The target is a crotonase from Silvanigrellales.

Target sequence: MSDRFTSLEFNGKKAILQINRPTLLNSLNFQVLKEIHDHCLLLKNNADIQVVIVCGAGEKAFVAGADIKEMLEFKSNKEAQDFSEFGSKTFSLLENLPQIVIARVQGFALGGGLELALACDFIVASEKAKFGLPEVTLGLIPGFGGTQRLARRIGASKAIEWISSAEKYSAADALSCALVNHVVKQEELNSFTDQLSDKIIKNAPTAIRIAKTVIRQGLHCHLESGCALESKEFGNLFLKEESHEGMQAFIEKRPANF

Starting minibinder sequence: MSAEEARREIPEAAEELGWTKATDDQIDVLRLFFLINRVGDDPEPLEFALDAVELVFADERGDVTDEDLMRLVRAIIEILRR

In silico complex, binder last:
Amino acid sequence: MSDRFTSLEFNGKKAILQINRPTLLNSLNFQVLKEIHDHCLLLKNNADIQVVIVCGAGEKAFVAGADIKEMLEFKSNKEAQDFSEFGSKTFSLLENLPQIVIARVQGFALGGGLELALACDFIVASEKAKFGLPEVTLGLIPGFGGTQRLARRIGASKAIEWISSAEKYSAADALSCALVNHVVKQEELNSFTDQLSDKIIKNAPTAIRIAKTVIRQGLHCHLESGCALESKEFGNLFLKEESHEGMQAFIEKRPANF
Amino acid sequence: MSAEEARREIPEAAEELGWTKATDDQIDVLRLFFLINRVGDDPEPLEFALDAVELVFADERGDVTDEDLMRLVRAIIEILRR
């Protein structure tokens, strides 16, 4: 029986998905990607979980890249393409989870690690975190969606600079270009992320899931089509008990019970 | 420098600081980290490379200073330039 390189732990309405290869800088290999894939399938069907926190074990690396050893064994361009597609599809599963997915980045988020963080809904980072997509130093490009997700999050011009320079960027740099949503002190990272999760959890879970879906799907189409999807789902929420509870609690000046 | 040479030389430099010899996989990860991130090519501070070295060698000694760790980082840079 092979060792498990990740864990998925539940605490109330939260799940913690942890990459656990700290002395290998939490690097991604095929087995780690497969485990993330399987965790996403489990989470997709778990209505009790509202927030997923993605993190790396230890204090100094979130994920510092992919494990190149497996890539050196590829015998064809097809094998390399298939590996890239598997990683990209795995990260699309994470991106499309019904839960809110937060990357909690305590340290290095480089290469495949930044690609994993970009597949989360948003990033909360330590002041000590470093970001970058340095694959060009090896004659490669980001293979798990980094060219696409980085550009969509920080704009094409800055994404091309980051990728082509292969530079490492500070948490302050990442905040200034909206790669990350929050930068906090290292010692406050876990408590800040938990508090933000608690704020999300006390709201209506179906409305949050639908809002995430409408945002992500709407960005694939013209504005008017996105707004039509929004209006349709707005109307559908009026069929749900959550909207009635939320509005009734507001009128009665009491907390909603979702 | 080849992966085989790095697996021999990097642990020898770390042993001078009293650390347990790392596995071949740990050395391979550290070598890649230094090469892909061009550690040592930029005059900026190397503190994040210290973090990678500490993490890979799973800090098992008592009194190794940040200065000693920085000497190891510089030794790794020199080893990998060969």

Every structure and outcome described here is a computed prediction, and none has been measured in an experiment.

How does the Phe48Met mutant compare with the starting design, our first template, on predicted binding? Roughly level. In the binder's third helix, Phe48 rests against the target's Phe108 and Lys168. Methionine keeps both contacts and also reaches Lys130, which suggests that a flexible hydrophobic chain can stand in for the ring. The template keeps phenylalanine.

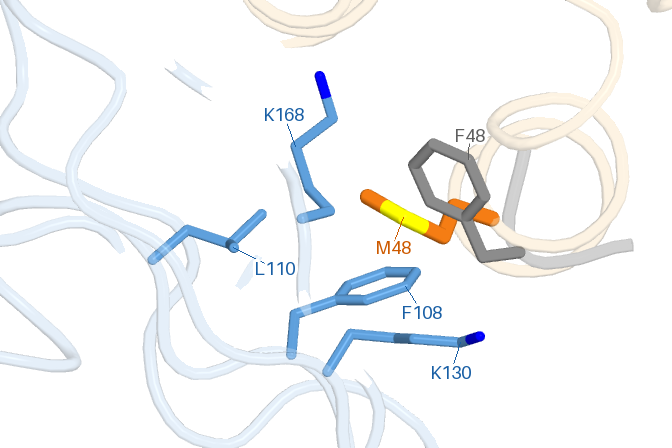
Phe48Met, with the old side chain in gray, the new one in orange, and the target's Phe108, Leu110, Lys130 and Lys168 in blue. Dashes in these pictures mark polar contacts in a single prediction; only those that persist from model to model count as bonds in the text.

In what direction, if any, does Asp51Trp move predicted binding? Downward. Asp51, also in helix 3, touches the target's Phe108 and forms a salt bridge with its Lys60. Tryptophan touches both but cannot pair with the lysine's charge, and binder contacts with the target's Ala64 and Thr137 disappear too.

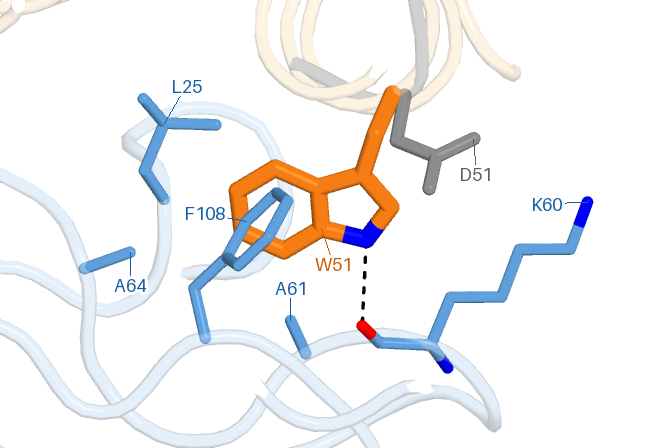
Asp51Trp among target residues including Lys60, Ala64 and Phe108.

Is Asp51Glu predicted to strengthen or weaken binding? To weaken it. Glutamate keeps the negative charge and the contact with the target's Phe108, yet loses the Lys60 salt bridge, while binder Leu32 parts from target Leu138. Reach seems to matter here as well as charge.

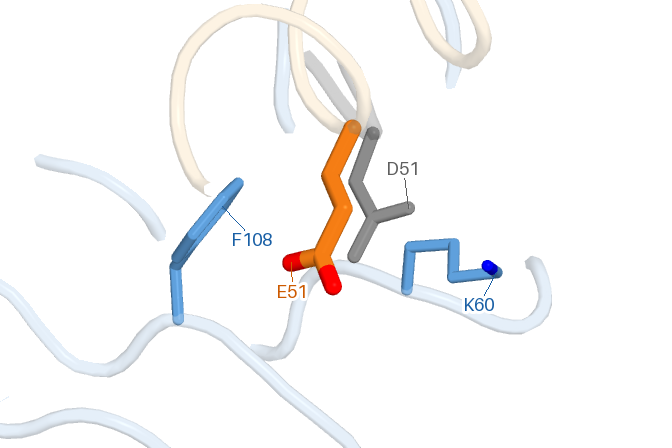
Asp51Glu beside the target's Lys60 and Phe108.

How does Arg38Thr stack up against the template? Far behind it in predicted binding. Arg38, in the loop after the binder's second helix, leans on the target's Thr137. With the shorter threonine, the binder has no reliable modelled placement, so its new contacts cannot be read.

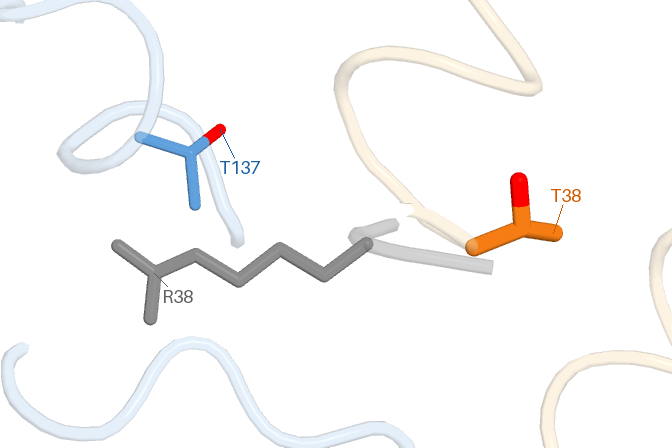
Arg38Thr with the target's Thr137.

Which way, if at all, does Asp25Lys shift computed binding? Sharply downward. Asp25, in helix 2, forms a salt bridge with the target's Lys69. The mutant's position on the target is uncertain, but replacing an attraction with repulsion between lysines is a plausible cause.

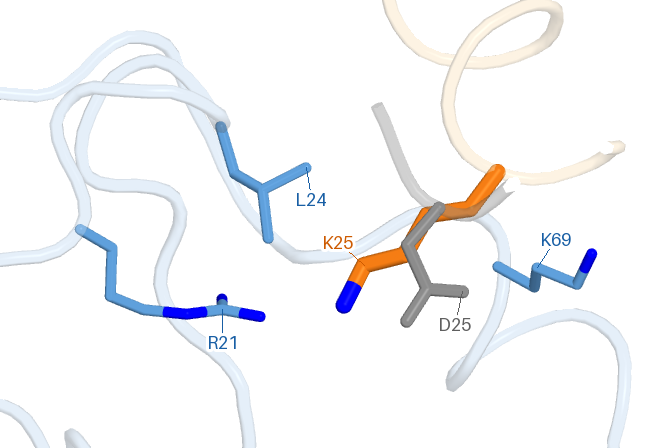
Asp25Lys with the target's Arg21, Leu24 and Lys69.

Is Arg38Leu expected to tighten or loosen binding? To loosen it greatly. The template's loop contact with target Thr137 again gives way to an uncertain complex. Since neither a small polar residue nor a hydrophobic one serves, arginine's length or charge may be needed.

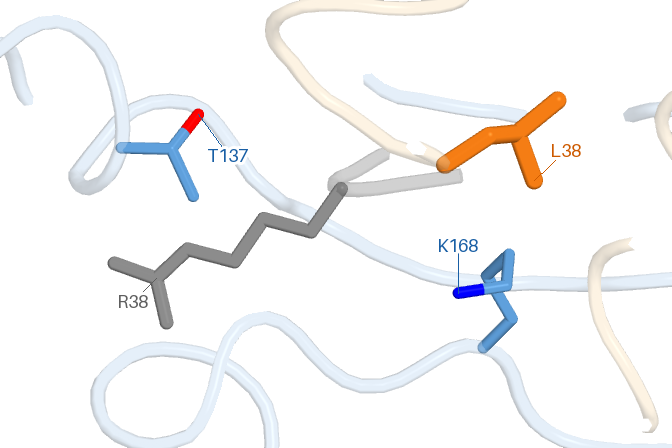
Arg38Leu laid onto the template's pose, with the target's Thr137 and Lys168.

Where does Leu55Tyr stand against the template on predicted binding? Far behind it. Leu55, in helix 3, nestles against the target's Leu25 and Ala61. The mutant settles into no dependable arrangement, perhaps because this spot lacks room for an aromatic ring.

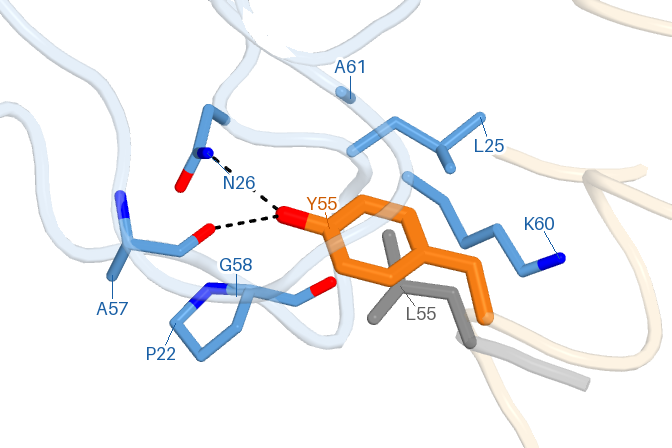
Leu55Tyr with target residues including Pro22, Leu25, Lys60 and Ala61.

In what direction does Pro45Asp move modelled binding? Upward. Pro45, early in helix 3, has no consistent partner on the target, whereas aspartate forms a salt bridge with target Lys168. Binder Asn37 stops pressing against that lysine, and binder Asp28 settles against target Lys69. The added charge pair probably explains the gain, and this mutant becomes the template.

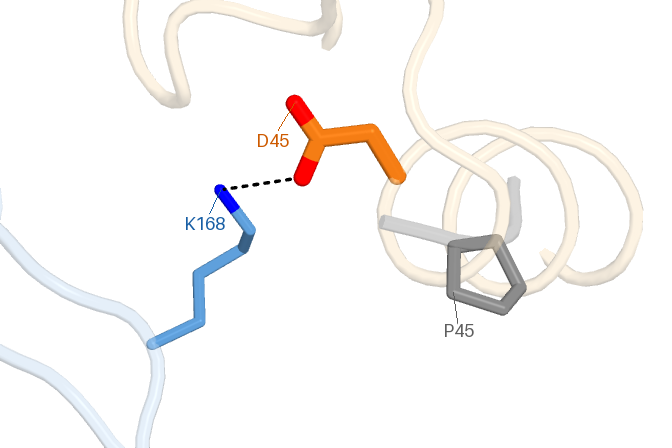
Pro45Asp with the target's Lys168, the earlier binder laid onto the new pose.

Is Leu55Gly predicted to strengthen or weaken binding? To strengthen it greatly. In the current template, leucine touches the target's Pro22, Leu25 and Ala61, while glycine only grazes that region. Binder Glu54 now lies against target Lys60, though binder Ala52 loses target Leu25. Removing the side chain may let helix 3 sit more comfortably against the target's loops. The substitution joins Pro45Asp in the template.

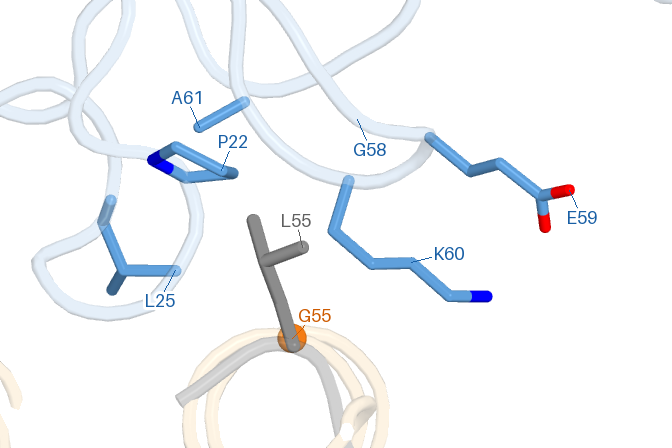
Leu55Gly with target residues including Pro22, Leu25, Lys60 and Ala61.

How does Val29Asn measure up to the template? Behind it in computed binding. Val29, in helix 2, meets the target's Leu24 and Leu25. Asparagine stays against Leu24 and hydrogen bonds to its backbone, but gives up Leu25. The new bond apparently does not repay the lost hydrophobic contact.

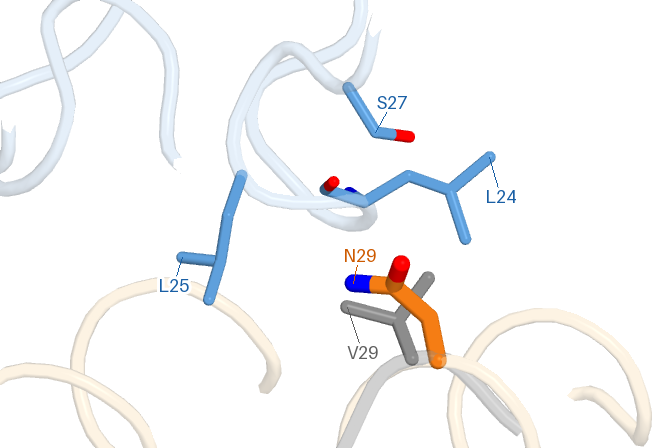
Val29Asn near the target's Leu24, Leu25 and Ser27.

Which way does Asn37Thr take predicted binding? Steeply downward. At the end of helix 2, either residue makes a backbone hydrogen bond with the target's Lys168. The losses lie elsewhere: binder Ile36 no longer hydrogen bonds to target Thr137, binder Arg38 leaves that same residue, and binder Phe48 leaves target Leu110. Threonine branches close to the backbone and may distort the helix end.

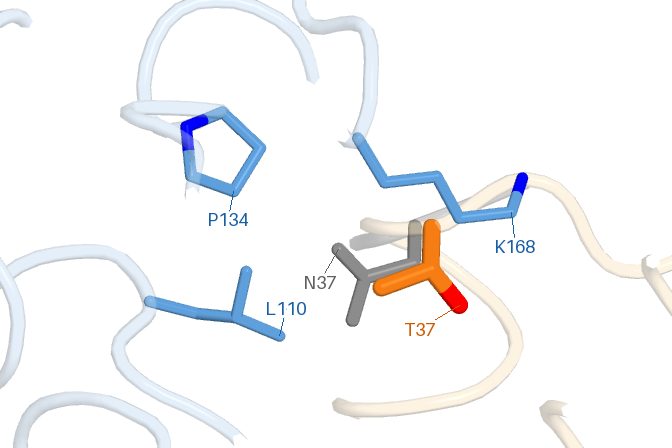
Asn37Thr with the target's Leu110, Pro134 and Lys168.

Should we expect stronger or weaker binding from Gln26Asn? Much weaker, by prediction. Gln26, in helix 2, lies along the target's Thr23 and Leu24 and hydrogen bonds to Thr23. Asparagine offers the same amide on a shorter chain and scarcely reaches either. Binder Val56 picks up Thr23, evidently without making up the difference.

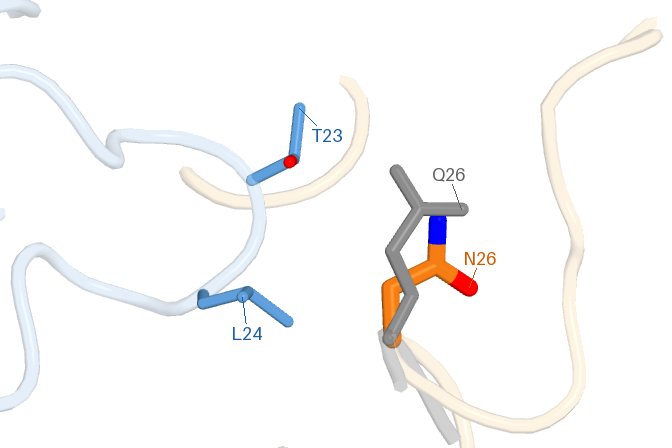
Gln26Asn beside the target's Thr23 and Leu24.

How does Gly55Val fare against the template on modelled binding? It falls behind. Valine contacts the target's Leu25 and Lys60, which glycine only brushes, and binder Ala52 regains Leu25. However, binder Glu54 no longer rests against Lys60. Taken with leucine and tyrosine, this suggests that bulk here costs more than its contacts return.

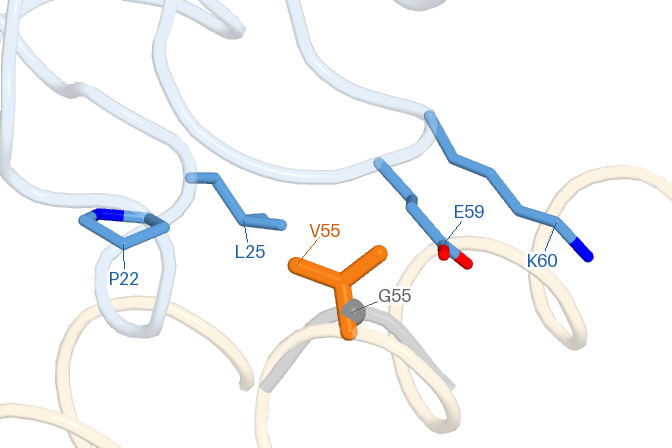
Gly55Val with the target's Pro22, Leu25, Glu59 and Lys60.

In what direction, if any, does Val56Thr move predicted binding? Downward. Val56, in helix 3, touches the target's Leu25. Threonine keeps that contact and adds Thr23, but binder Gln26 slips off target Leu24. A hydroxyl may suit the neighbouring leucine less well than the methyl group it replaces.

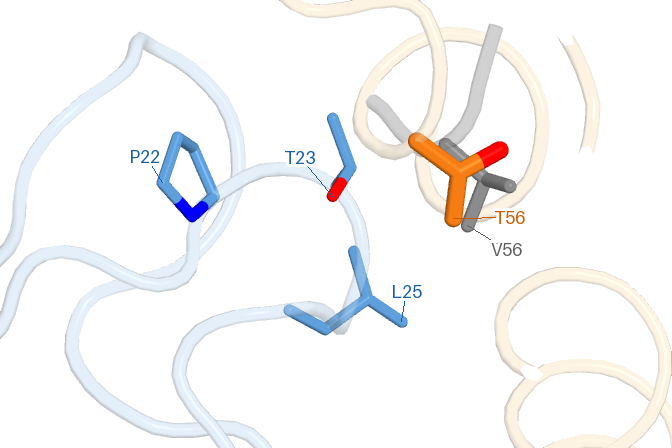
Val56Thr near the target's Pro22, Thr23 and Leu25.

Is Leu32Gln predicted to strengthen or weaken binding? To strengthen it. Leu32, in helix 2, sits against the target's Ile68. Glutamine preserves that contact and hydrogen bonds to the target's backbone at Ala66 and Ile68, while binder Ile36 also comes to touch Ile68. The amide likely helps because it adds bonds without sacrificing the existing fit. This substitution is carried into the template.

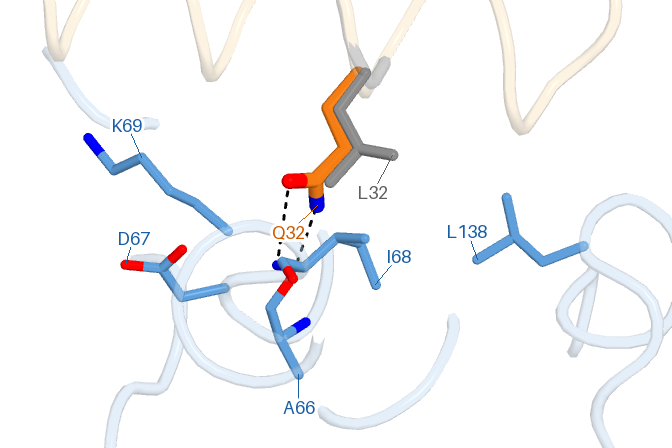
Leu32Gln with target residues including Ala66, Ile68 and Leu138.

How does Asp59Ser compare with the template on computed binding? It trails. Asp59, in a binder loop, only skims the target's Thr23, and serine finds no lasting partner. Binder Asp25 gains a contact with target Leu24, but these changes do not explain the decline.

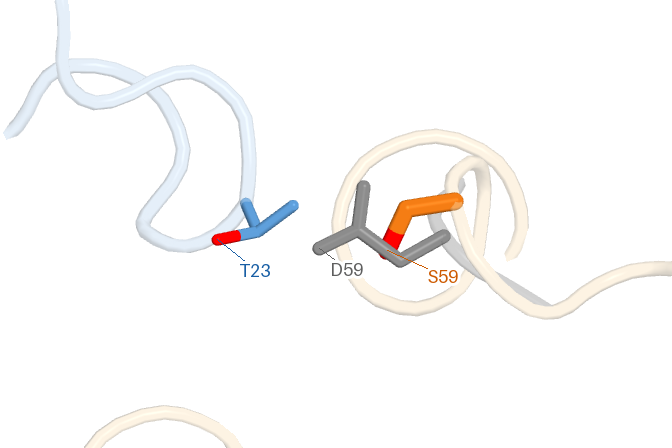
Asp59Ser with the target's Thr23.

The best design overall combines Leu32Gln, Pro45Asp and Leu55Gly. Its predicted binding is far better than that of the start, and its interface is modelled with confidence.

Final sequence: MSAEEARREIPEAAEELGWTKATDDQIDVLRQFFLINRVGDDPEDLEFALDAVEGVFADERGDVTDEDLMRLVRAIIEILRR

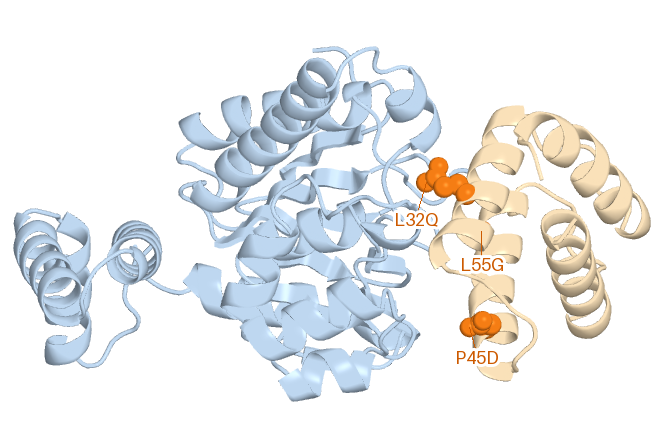
The whole final complex, with the target in pale blue, the binder in pale orange, and the side chains that differ from the start as orange spheres.

Against this target, the predictions favor a binder whose second and third helices present a hydrophobic face bordered by acidic residues. Binder Val29 and Val56 cover target Leu25, binder Phe33 and Phe48 meet target Phe108 and Leu110, and binder Ile36 fits against target Ile68, Pro134 and Leu138. Methionine does about as well at position 48. The acids pair with the target's lysines: Asp25 and Asp28 with Lys69, Asp45 with Lys168, and Asp51 and Glu54 with Lys60.

The predictions also favor glutamine at binder positions 26 and 32, long enough to reach target Thr23 and the backbone around Ile68, respectively. They prefer Asn37 and Arg38 where helix 2 ends, glycine at 55 and, for unclear reasons, aspartate at 59. They argue against bulk at 55, a positive charge at 25, a longer side chain at 51, a shorter one at 26 or 38, threonine at 37, and polar replacements for the valines at 29 and 56.